# Nanobody mutations against ferrous iron transport protein A

The target is ferrous iron transport protein A from *Rhodovastum atsumiense*.

Target sequence: MSWFNRDARELPTLLPLPLTLADLEPGQHGVVLGITRENETLKRRLTALGMIRGAEIVLDWVAPMGNPCAYRLRGYRLSLRNEDARNVLLSAAWQPVPRPHTPRLHRP

Starting nanobody, numbered sequentially along the chain: QVQLQESGGGLVQPGGSLRLSCAASGSISGYMKLGWYRQPPGKQREWVATIISNGETFYADSVKGRFAISRDNAKNTVYLQMNDLKPEDTAVYYCNAANRYDDSWGQGTQVTVSS

This is the structural model for those sequences.
């Protein structure tokens, strides 16, 4: 879709429009639309960490029990339980086009 | 999958108002997110406004304070009230309805703001 196209030479793989941050899979990116008011304390905390409209967030990995999940936001990691991540709405999501490289051995 | 049809677009002078309507072919009450996107000439489609199932609304910074999204579940219709229109608001406006199973889009309605 054209509205997800950032550069014709580096087109990301567009995803169905996910509802919330909890709908991402590892390696997928999202753009924050907003945080619901159902947990005001959570909303204030995440907003203070920079989880504001337009912020890009990535799901890095899922803990072995499925909860919590590790996300990257503005160059740092944060852990969220799925029930908390469901309060973070997304306006877009994509998977980056893979670059030529060898399989990773570790990631920071 | 619901079918969506936008209406209410047109030509308007700067400072004017328009109300867009998005009529759905079926119930919209089961959709978590209902929203409006727009595509300005020669630019990518961008998010404008969203209303979620609990009634909360969210707006892009460029339209906050000027646009108001609403829904009428009985009429299966989503609205976008656009006030204080500016030439930068010129675009094709698209309605979107999403839940965990469906991501439905309308065909779009043209809004042109020109003196």
């Amino acid at each position: 879709m054209s509205w997800f196209n950032r550069d014709a030479r580096e087109l990301p793989t567009l995803l169905p429009l996910p509802l919330t941050l909890a709908d991402l899979e590892p390696g997928q990116h999202g753009v924050v639309l907003g945080i619901t008011r159902e947990n005001e304390t959570l909303k204030r905390r995440l907003t203070a960490l920079g989880m504001i409209r337009g912020a890009e967030i990535v799901l890095d990995w899922v803990a072995p029990m499925g909860n919590p999940c590790a996300y990257r936001l503005r160059g740092y990691r944060l852990s969220l339980r799925n029930e908390d991540a469901r309060n973070v709405l997304l306006s877009a999501a994509w998977q980056p086009v893979p670059r030529p490289h060898t399989p990773r051995l570790h990631r920071p | 999958q619901v079918q969506l049809q936008e209406s209410g677009g047109g030509l308007v002078q700067p400072g004017g108002s328009l109300r867009l309507s998005c009529a759905a072919s079926g119930s919209i009450s089961g959709y978590m997110k209902l929203g409006w996107y727009r595509q300005p000439p020669g630019k990518q489609r961008e998010w404008v406004a969203t209303i979620i199932s609990n009634g909360e609304t969210f707006y892009a910074d460029s339209v906050k304070g000027r646009f108001a999204i609403s829904r009428d579940n009985a009429k299966n219709t989503v609205y976008l009230q656009m006030n204080d229109l500016k030439p930068e608001d010129t675009a094709v406006y698209y309605c979107n309805a999403a839940n965990r199973y469906d991501d439905s889009w309308g065909q779009g309605t043209q809004v042109t703001v020109s003196s």

Every structure and binding outcome here is a prediction, with no measurement behind it.

## E56Y and R100Y

The binder's Glu56, in CDR2, lies against the target's Thr36 and Arg37 and hydrogen-bonds to the Arg37 backbone. Arg100, in CDR3, forms a salt bridge with the target's Asp23. With tyrosine at both positions, computed binding goes down sharply, and the starting design remains the baseline. The mutant cannot be placed reliably. Each mutation removes a charge that complements the nearby target surface, so either could be responsible.

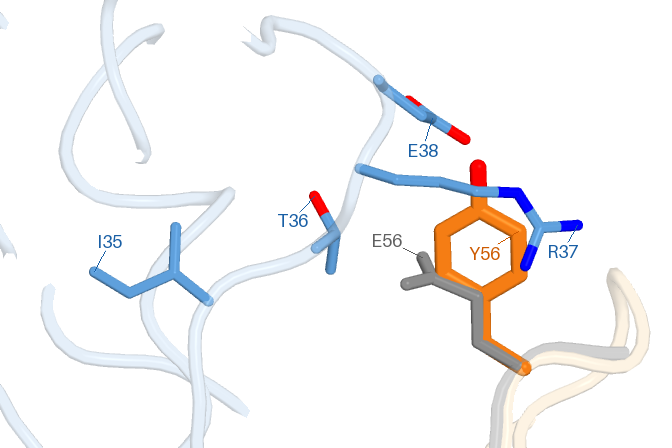
E56Y on the earlier pose near target Thr36 and Arg37, with the old side chain gray, the new one orange and target residues blue, as in all close-ups. In every panel, a dashed line is a polar contact in that particular model; the text goes by what most predictions agree on, which may be fewer bonds.

## M32P

Met32, in the binder's CDR1, rests against the target's Leu19. The proline mutant ranks far higher and becomes the baseline. Pro32 keeps the Leu19 contact while the pose shifts. Proline restricts the backbone, so it may hold the loop in a shape that suits this surface.

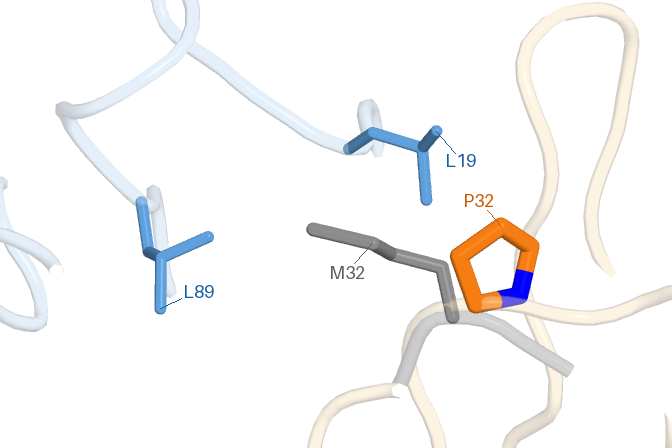
M32P with target Leu19 and Leu89.

## K33M

The binder's Lys33, also in CDR1, hydrogen-bonds to the backbone of the target's Pro18, Leu19 and Leu90 and leans on Leu19. Methionine sends computed binding steeply down, leaving no dependable pose. It has a similar reach but cannot donate hydrogen bonds, which probably leaves backbone carbonyls without a partner.

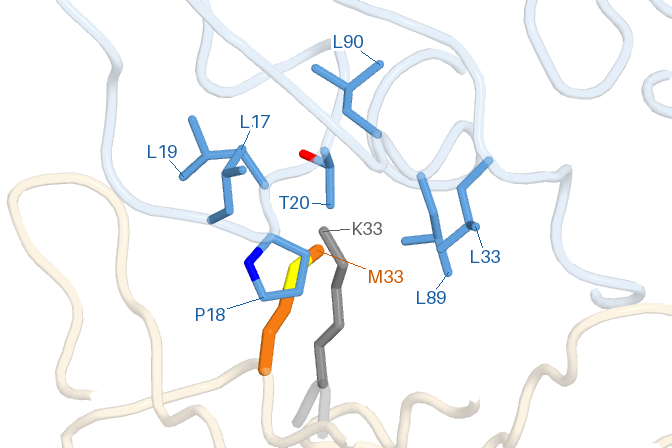
K33M on the earlier pose, among target Pro18, Leu19 and Leu90.

## T50V and D103N

In CDR2, the binder's Thr50 sits against the target's Leu33. In CDR3, Asp103 contacts the target's Pro16 and Leu17 and hydrogen-bonds to the Leu17 backbone. Changing them to valine and asparagine gives a mutant that ranks far lower.

The pose moves, Val50 finds no consistent contact, and Asn103 keeps the packing without the hydrogen bond. The binder's Phe58 gains the target's Thr36 as Ile52 loses it, and Lys33 lets go of the Pro18 and Leu19 backbone. These conservative mutations seem to disturb the wider interface, though their effects cannot be separated.

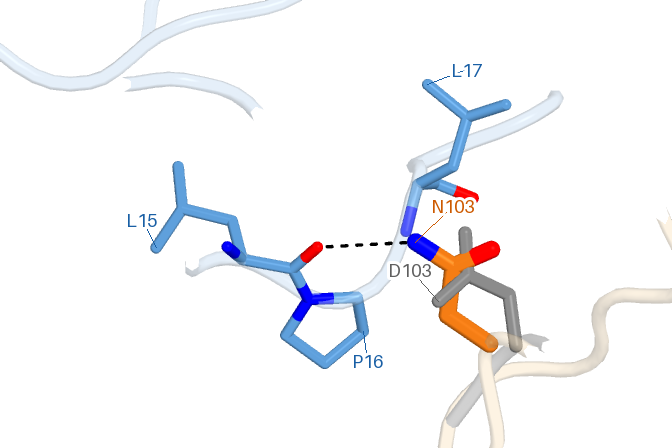
D103N near target Pro16 and Leu17, with the old binder laid onto the new pose.

## T50Y and R100Q

Here the binder's Thr50, beside the target's Leu33, becomes tyrosine, and Arg100, which only grazes the target's Leu19 and Asp23 in this baseline, becomes glutamine. Computed binding falls a long way, and the placement is uncertain. The ring may be too bulky for position 50, but the lost charge could also matter.

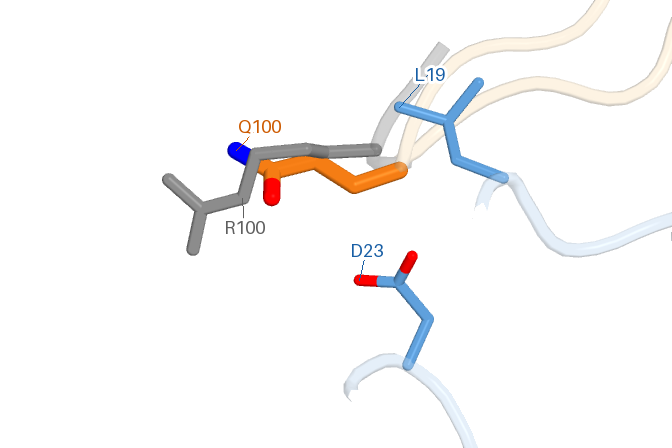
R100Q on the earlier pose, near target Leu19 and Asp23.

## F58V

The binder's Phe58, in CDR2, covers the target's Leu33, Gly34, Ile35 and Leu89. Valine ranks far below the baseline and yields no trustworthy complex. A short, branched side chain probably cannot span this stretch of strand surface.

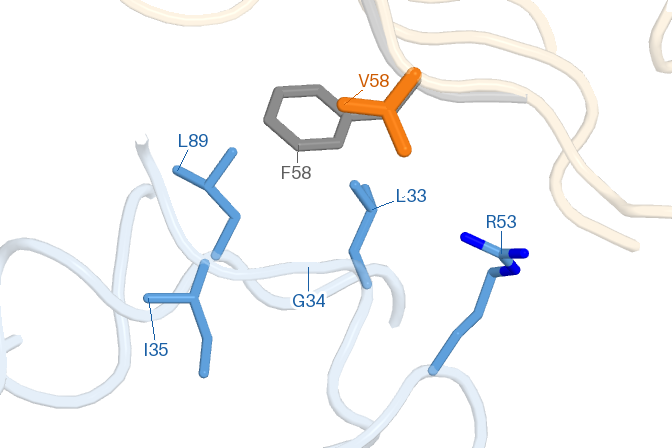
F58V on the earlier pose, with target Leu33, Gly34, Ile35 and Leu89.

## T50A

Alanine replaces the binder's Thr50, removing the hydroxyl and methyl of a side chain that meets the target's Leu33. Computed binding goes down. Ala50 only brushes Leu33, and the binder's Lys33 loses its bonds to the Pro18 and Leu19 backbone. Threonine may therefore both fill space and help position its neighbors.

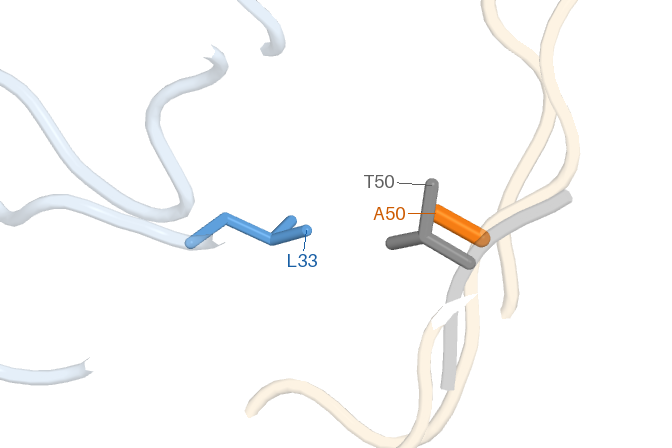
T50A beside target Leu33.

## F58L

Leucine takes the place of the binder's Phe58, over the target's Leu33 to Ile35 and Leu89. The mutant ranks much lower, without a credible pose. Together with valine, this suggests that hydrophobicity alone is insufficient. A flat ring likely fits best over Gly34, where the absence of a side chain exposes the backbone.

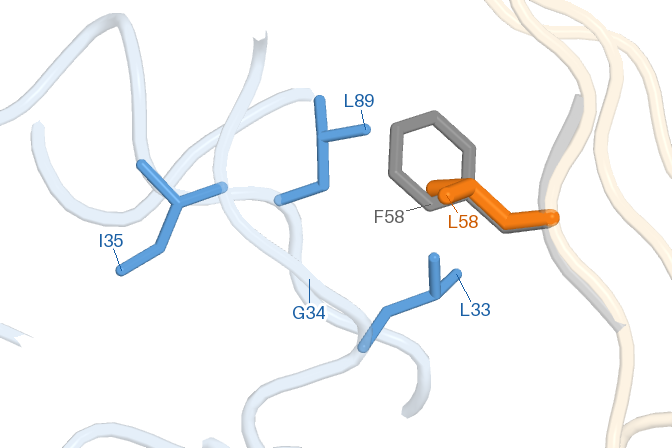
F58L on the earlier pose, with target Leu33, Gly34, Ile35 and Leu89.

## K33F and D102I

The binder's Lys33, bonded to the target backbone at Pro18, Leu19 and Leu90, becomes phenylalanine. Asp102, a CDR3 residue at the edge of the target's Pro16, becomes isoleucine. Computed binding drops heavily, and no reliable pose emerges. Phenylalanine, like methionine, lacks a donor, which could explain the loss, although D102I may contribute.

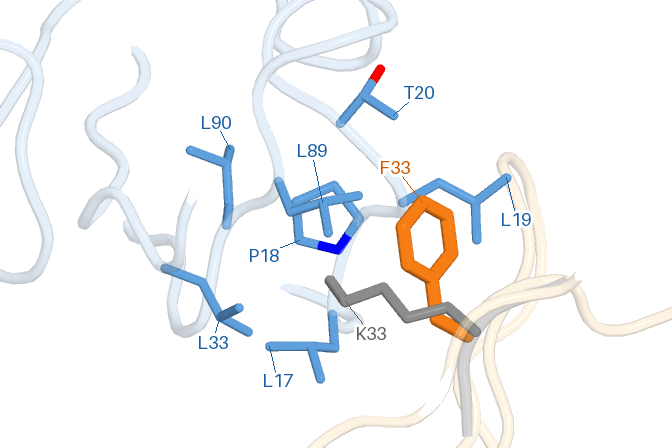
K33F on the earlier pose, among target Pro18, Leu19 and Leu90.

## T50G

Glycine removes the whole side chain of the binder's Thr50 from beside the target's Leu33. This mutant ranks far lower, and its position on the target is unresolved. The loss exceeds that with alanine, consistent with a larger gap or a looser binder backbone.

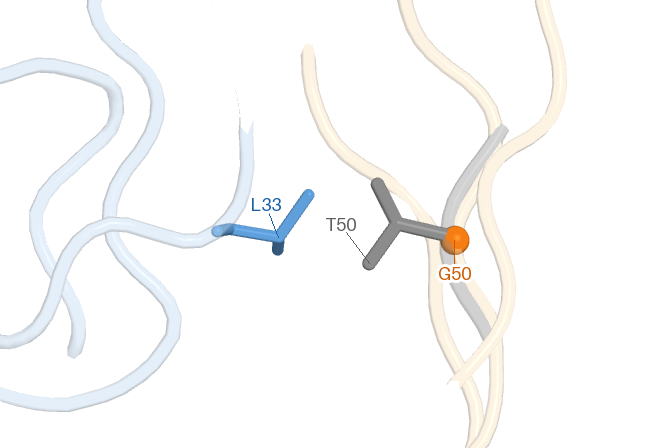
T50G on the earlier pose, beside target Leu33.

## D102S and D103Q

The binder's Asp102 lightly contacts the target's Pro16, while Asp103 lies along Pro16 and Leu17 and bonds to the Leu17 backbone. With serine and glutamine in their places, computed binding goes far down. Ser102 remains marginal. Gln103 contacts the target from Leu15 to Leu17 and bonds to the Leu14 backbone instead. The contacts do not explain so large a drop.

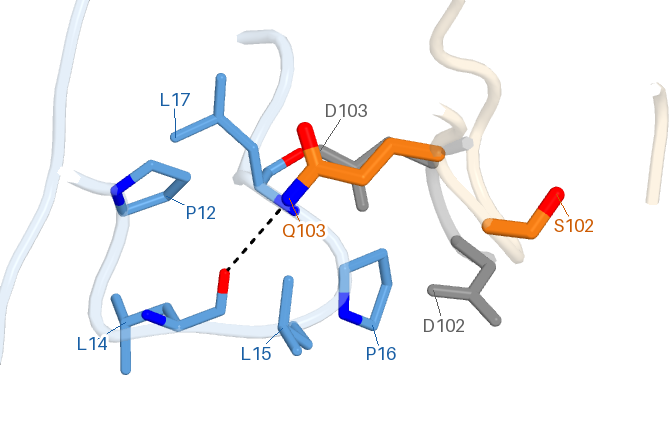
D103Q and D102S along target Leu14, Leu15, Pro16 and Leu17.

## T50S and I52V

Two CDR2 residues each lose a carbon: Thr50, against the target's Leu33, and Ile52, against the target's Thr36 and Leu89. The result ranks much lower. Ser50 still meets Leu33, but Val52 retains only Leu89, the pose shifts, and the binder's Lys33 loses the Pro18 and Leu19 backbone. The smaller pair may seat the nanobody less well, with neither mutation isolated.

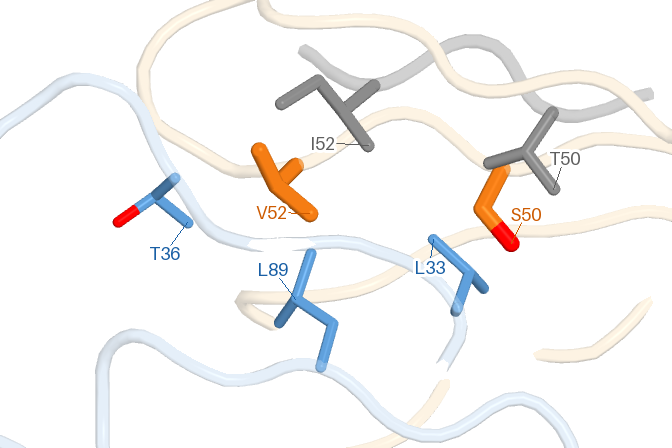
I52V and T50S with target Leu33, Thr36 and Leu89.

## E56I and D103N

The binder's Glu56, which contacts the target's Thr36 and Arg37 and bonds to the Arg37 backbone, becomes isoleucine. Asp103, bonded to the target's Leu17 backbone, becomes asparagine. A large fall in computed binding follows, with no well-defined pose. Isoleucine cannot replace the carboxylate's polar interactions, but D103N also appears in an earlier low-ranking mutant, so the cause is ambiguous.

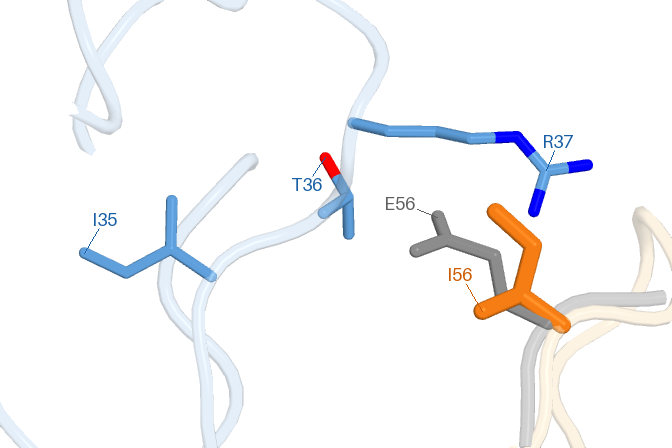
E56I on the earlier pose, near target Ile35, Thr36 and Arg37.

## K33S

Serine offers a short polar group in place of the binder's Lys33, which reaches the target backbone at Pro18, Leu19 and Leu90. It ranks far lower and cannot be positioned with confidence. Its hydroxyl can donate a hydrogen bond but is probably too far from those carbonyls.

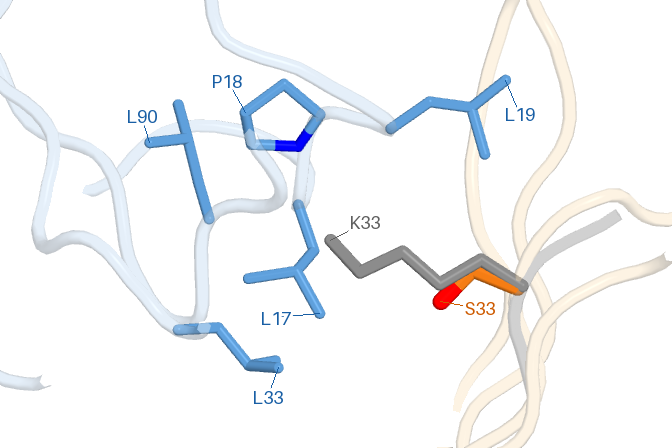
K33S on the earlier pose, with target Pro18, Leu19 and Leu90.

## K33Q and D103L

Glutamine replaces the binder's Lys33, the partner of the target's Pro18, Leu19 and Leu90 backbone, and leucine replaces Asp103 beside the target's Pro16 and Leu17. Computed binding goes up, and this mutant, which still carries M32P, becomes the baseline.

In a shifted pose, Gln33 bonds to the backbone of the target's Leu19, Leu90 and Ala92, and Leu103 settles against Ala92. The binder's Arg100 now hydrogen-bonds to the Leu17 backbone, including through its own main chain, and framework Tyr37 gains the target's Ala93. In exchange, the binder's Tyr37 and Trp47 lose Ser91, and Ile52 loses Thr36.

Glutamine combines reach with hydrogen bonding, which plausibly distinguishes it from methionine, phenylalanine and serine, while leucine suits a small nonpolar neighbor. Neither mutation is tested alone, so the gain belongs to the pair.

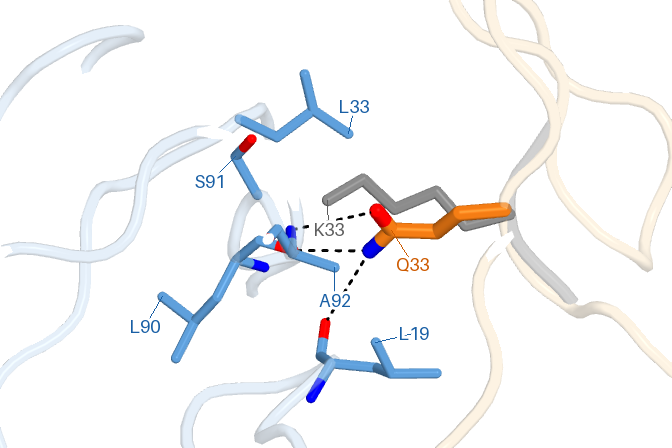
K33Q with target Leu19, Leu90 and Ala92, the old binder laid onto the new pose.

## P32R

The binder's Pro32, against the target's Leu19, becomes arginine. The mutant ranks far lower. Arg32 forms a salt bridge with the target's Glu38 and bonds to the Arg86 backbone, but the pose moves. Despite some new packing elsewhere, the binder's Gln33 loses its bonds to Leu19 and Leu90, and Tyr37 leaves Ala93. The new charge pair appears not to repay that disruption.

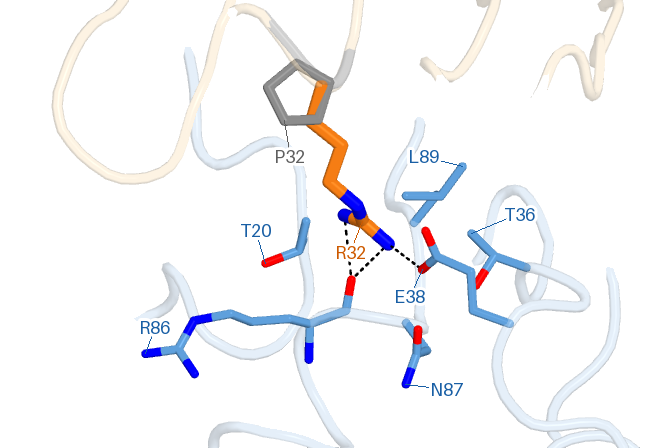
P32R near target Glu38 and Arg86, with the old binder laid onto the new pose.

## Y59H

Tyr59, in the binder's CDR2, has no persistent target contact in this baseline. Histidine leaves computed binding essentially unchanged, and the baseline keeps tyrosine. His59 only skims the target's Arg53, as fits a peripheral position.

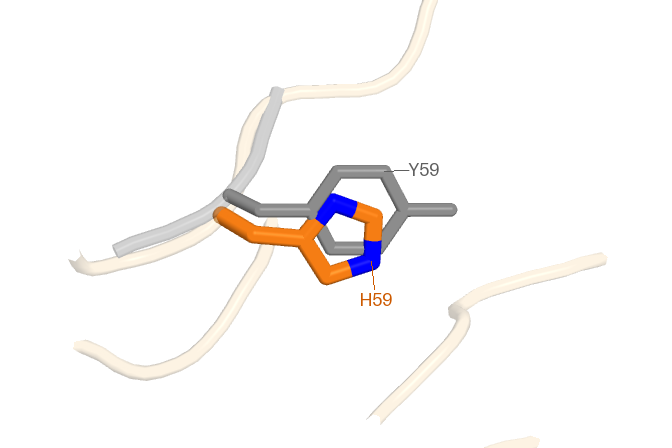
Y59H, with no target residue close enough to be drawn.

## I52M

The binder's Ile52, now resting on the target's Leu89, becomes methionine. Computed binding goes down markedly, and no convincing pose remains. A longer, flexible chain may fit less snugly than branched isoleucine.

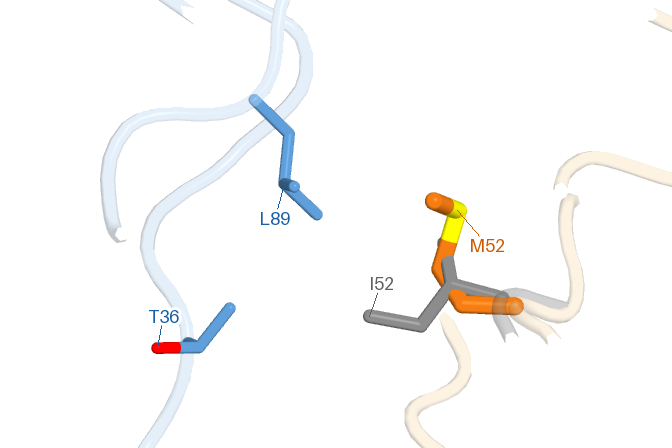
I52M on the earlier pose, near target Thr36 and Leu89.

## The design with M32P, K33Q and D103L

The best design carries these three mutations, ranks far higher than the start and has a confidently predicted interface.

Final sequence: QVQLQESGGGLVQPGGSLRLSCAASGSISGYPQLGWYRQPPGKQREWVATIISNGETFYADSVKGRFAISRDNAKNTVYLQMNDLKPEDTAVYYCNAANRYDLSWGQGTQVTVSS

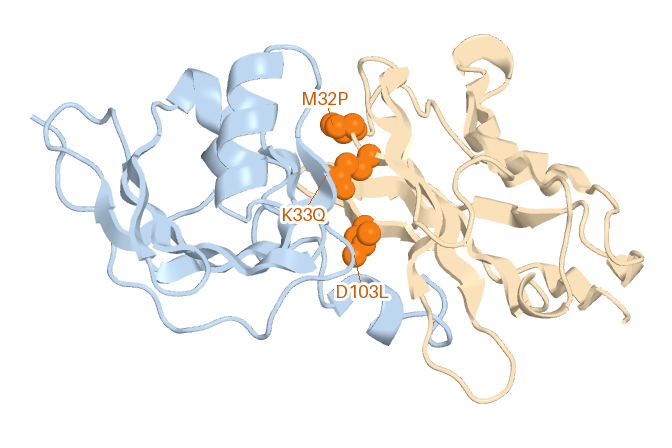
The final complex, with the target pale blue, the binder pale orange and the side chains that differ from the start as orange spheres.

## What the predictions favor

Against the target's Leu19, the predictions favor proline at binder position 32 over methionine or arginine. Position 33 appears to need a long hydrogen-bond donor that reaches the target backbone around Leu19 and Leu90. Lysine serves, and glutamine ranks higher when paired with Leu103 against the target's Ala92. Short or nonpolar residues at 33 are best avoided.

On the target's strands, the predictions favor a close fit from CDR2: Thr50 against Leu33, Ile52 against Leu89, and aromatic Phe58 across Gly34, Ile35 and Leu89. Shrinking 50, lengthening 52 or making 58 aliphatic lowers computed binding. The binder's framework adds Trp47 against Leu33 and Arg53, and Tyr37 and Trp105 against Ala93, though none is tested by mutation.

In the final model, the binder's Glu56 and Arg100 form salt bridges with the target's Arg37 and Asp23. Keeping both is prudent, although they are only replaced in double mutants. Binder position 59 tolerates histidine. Throughout, the predictions favor preserving hydrogen bonds to the target backbone, and an added salt bridge that displaces them can come at a large cost.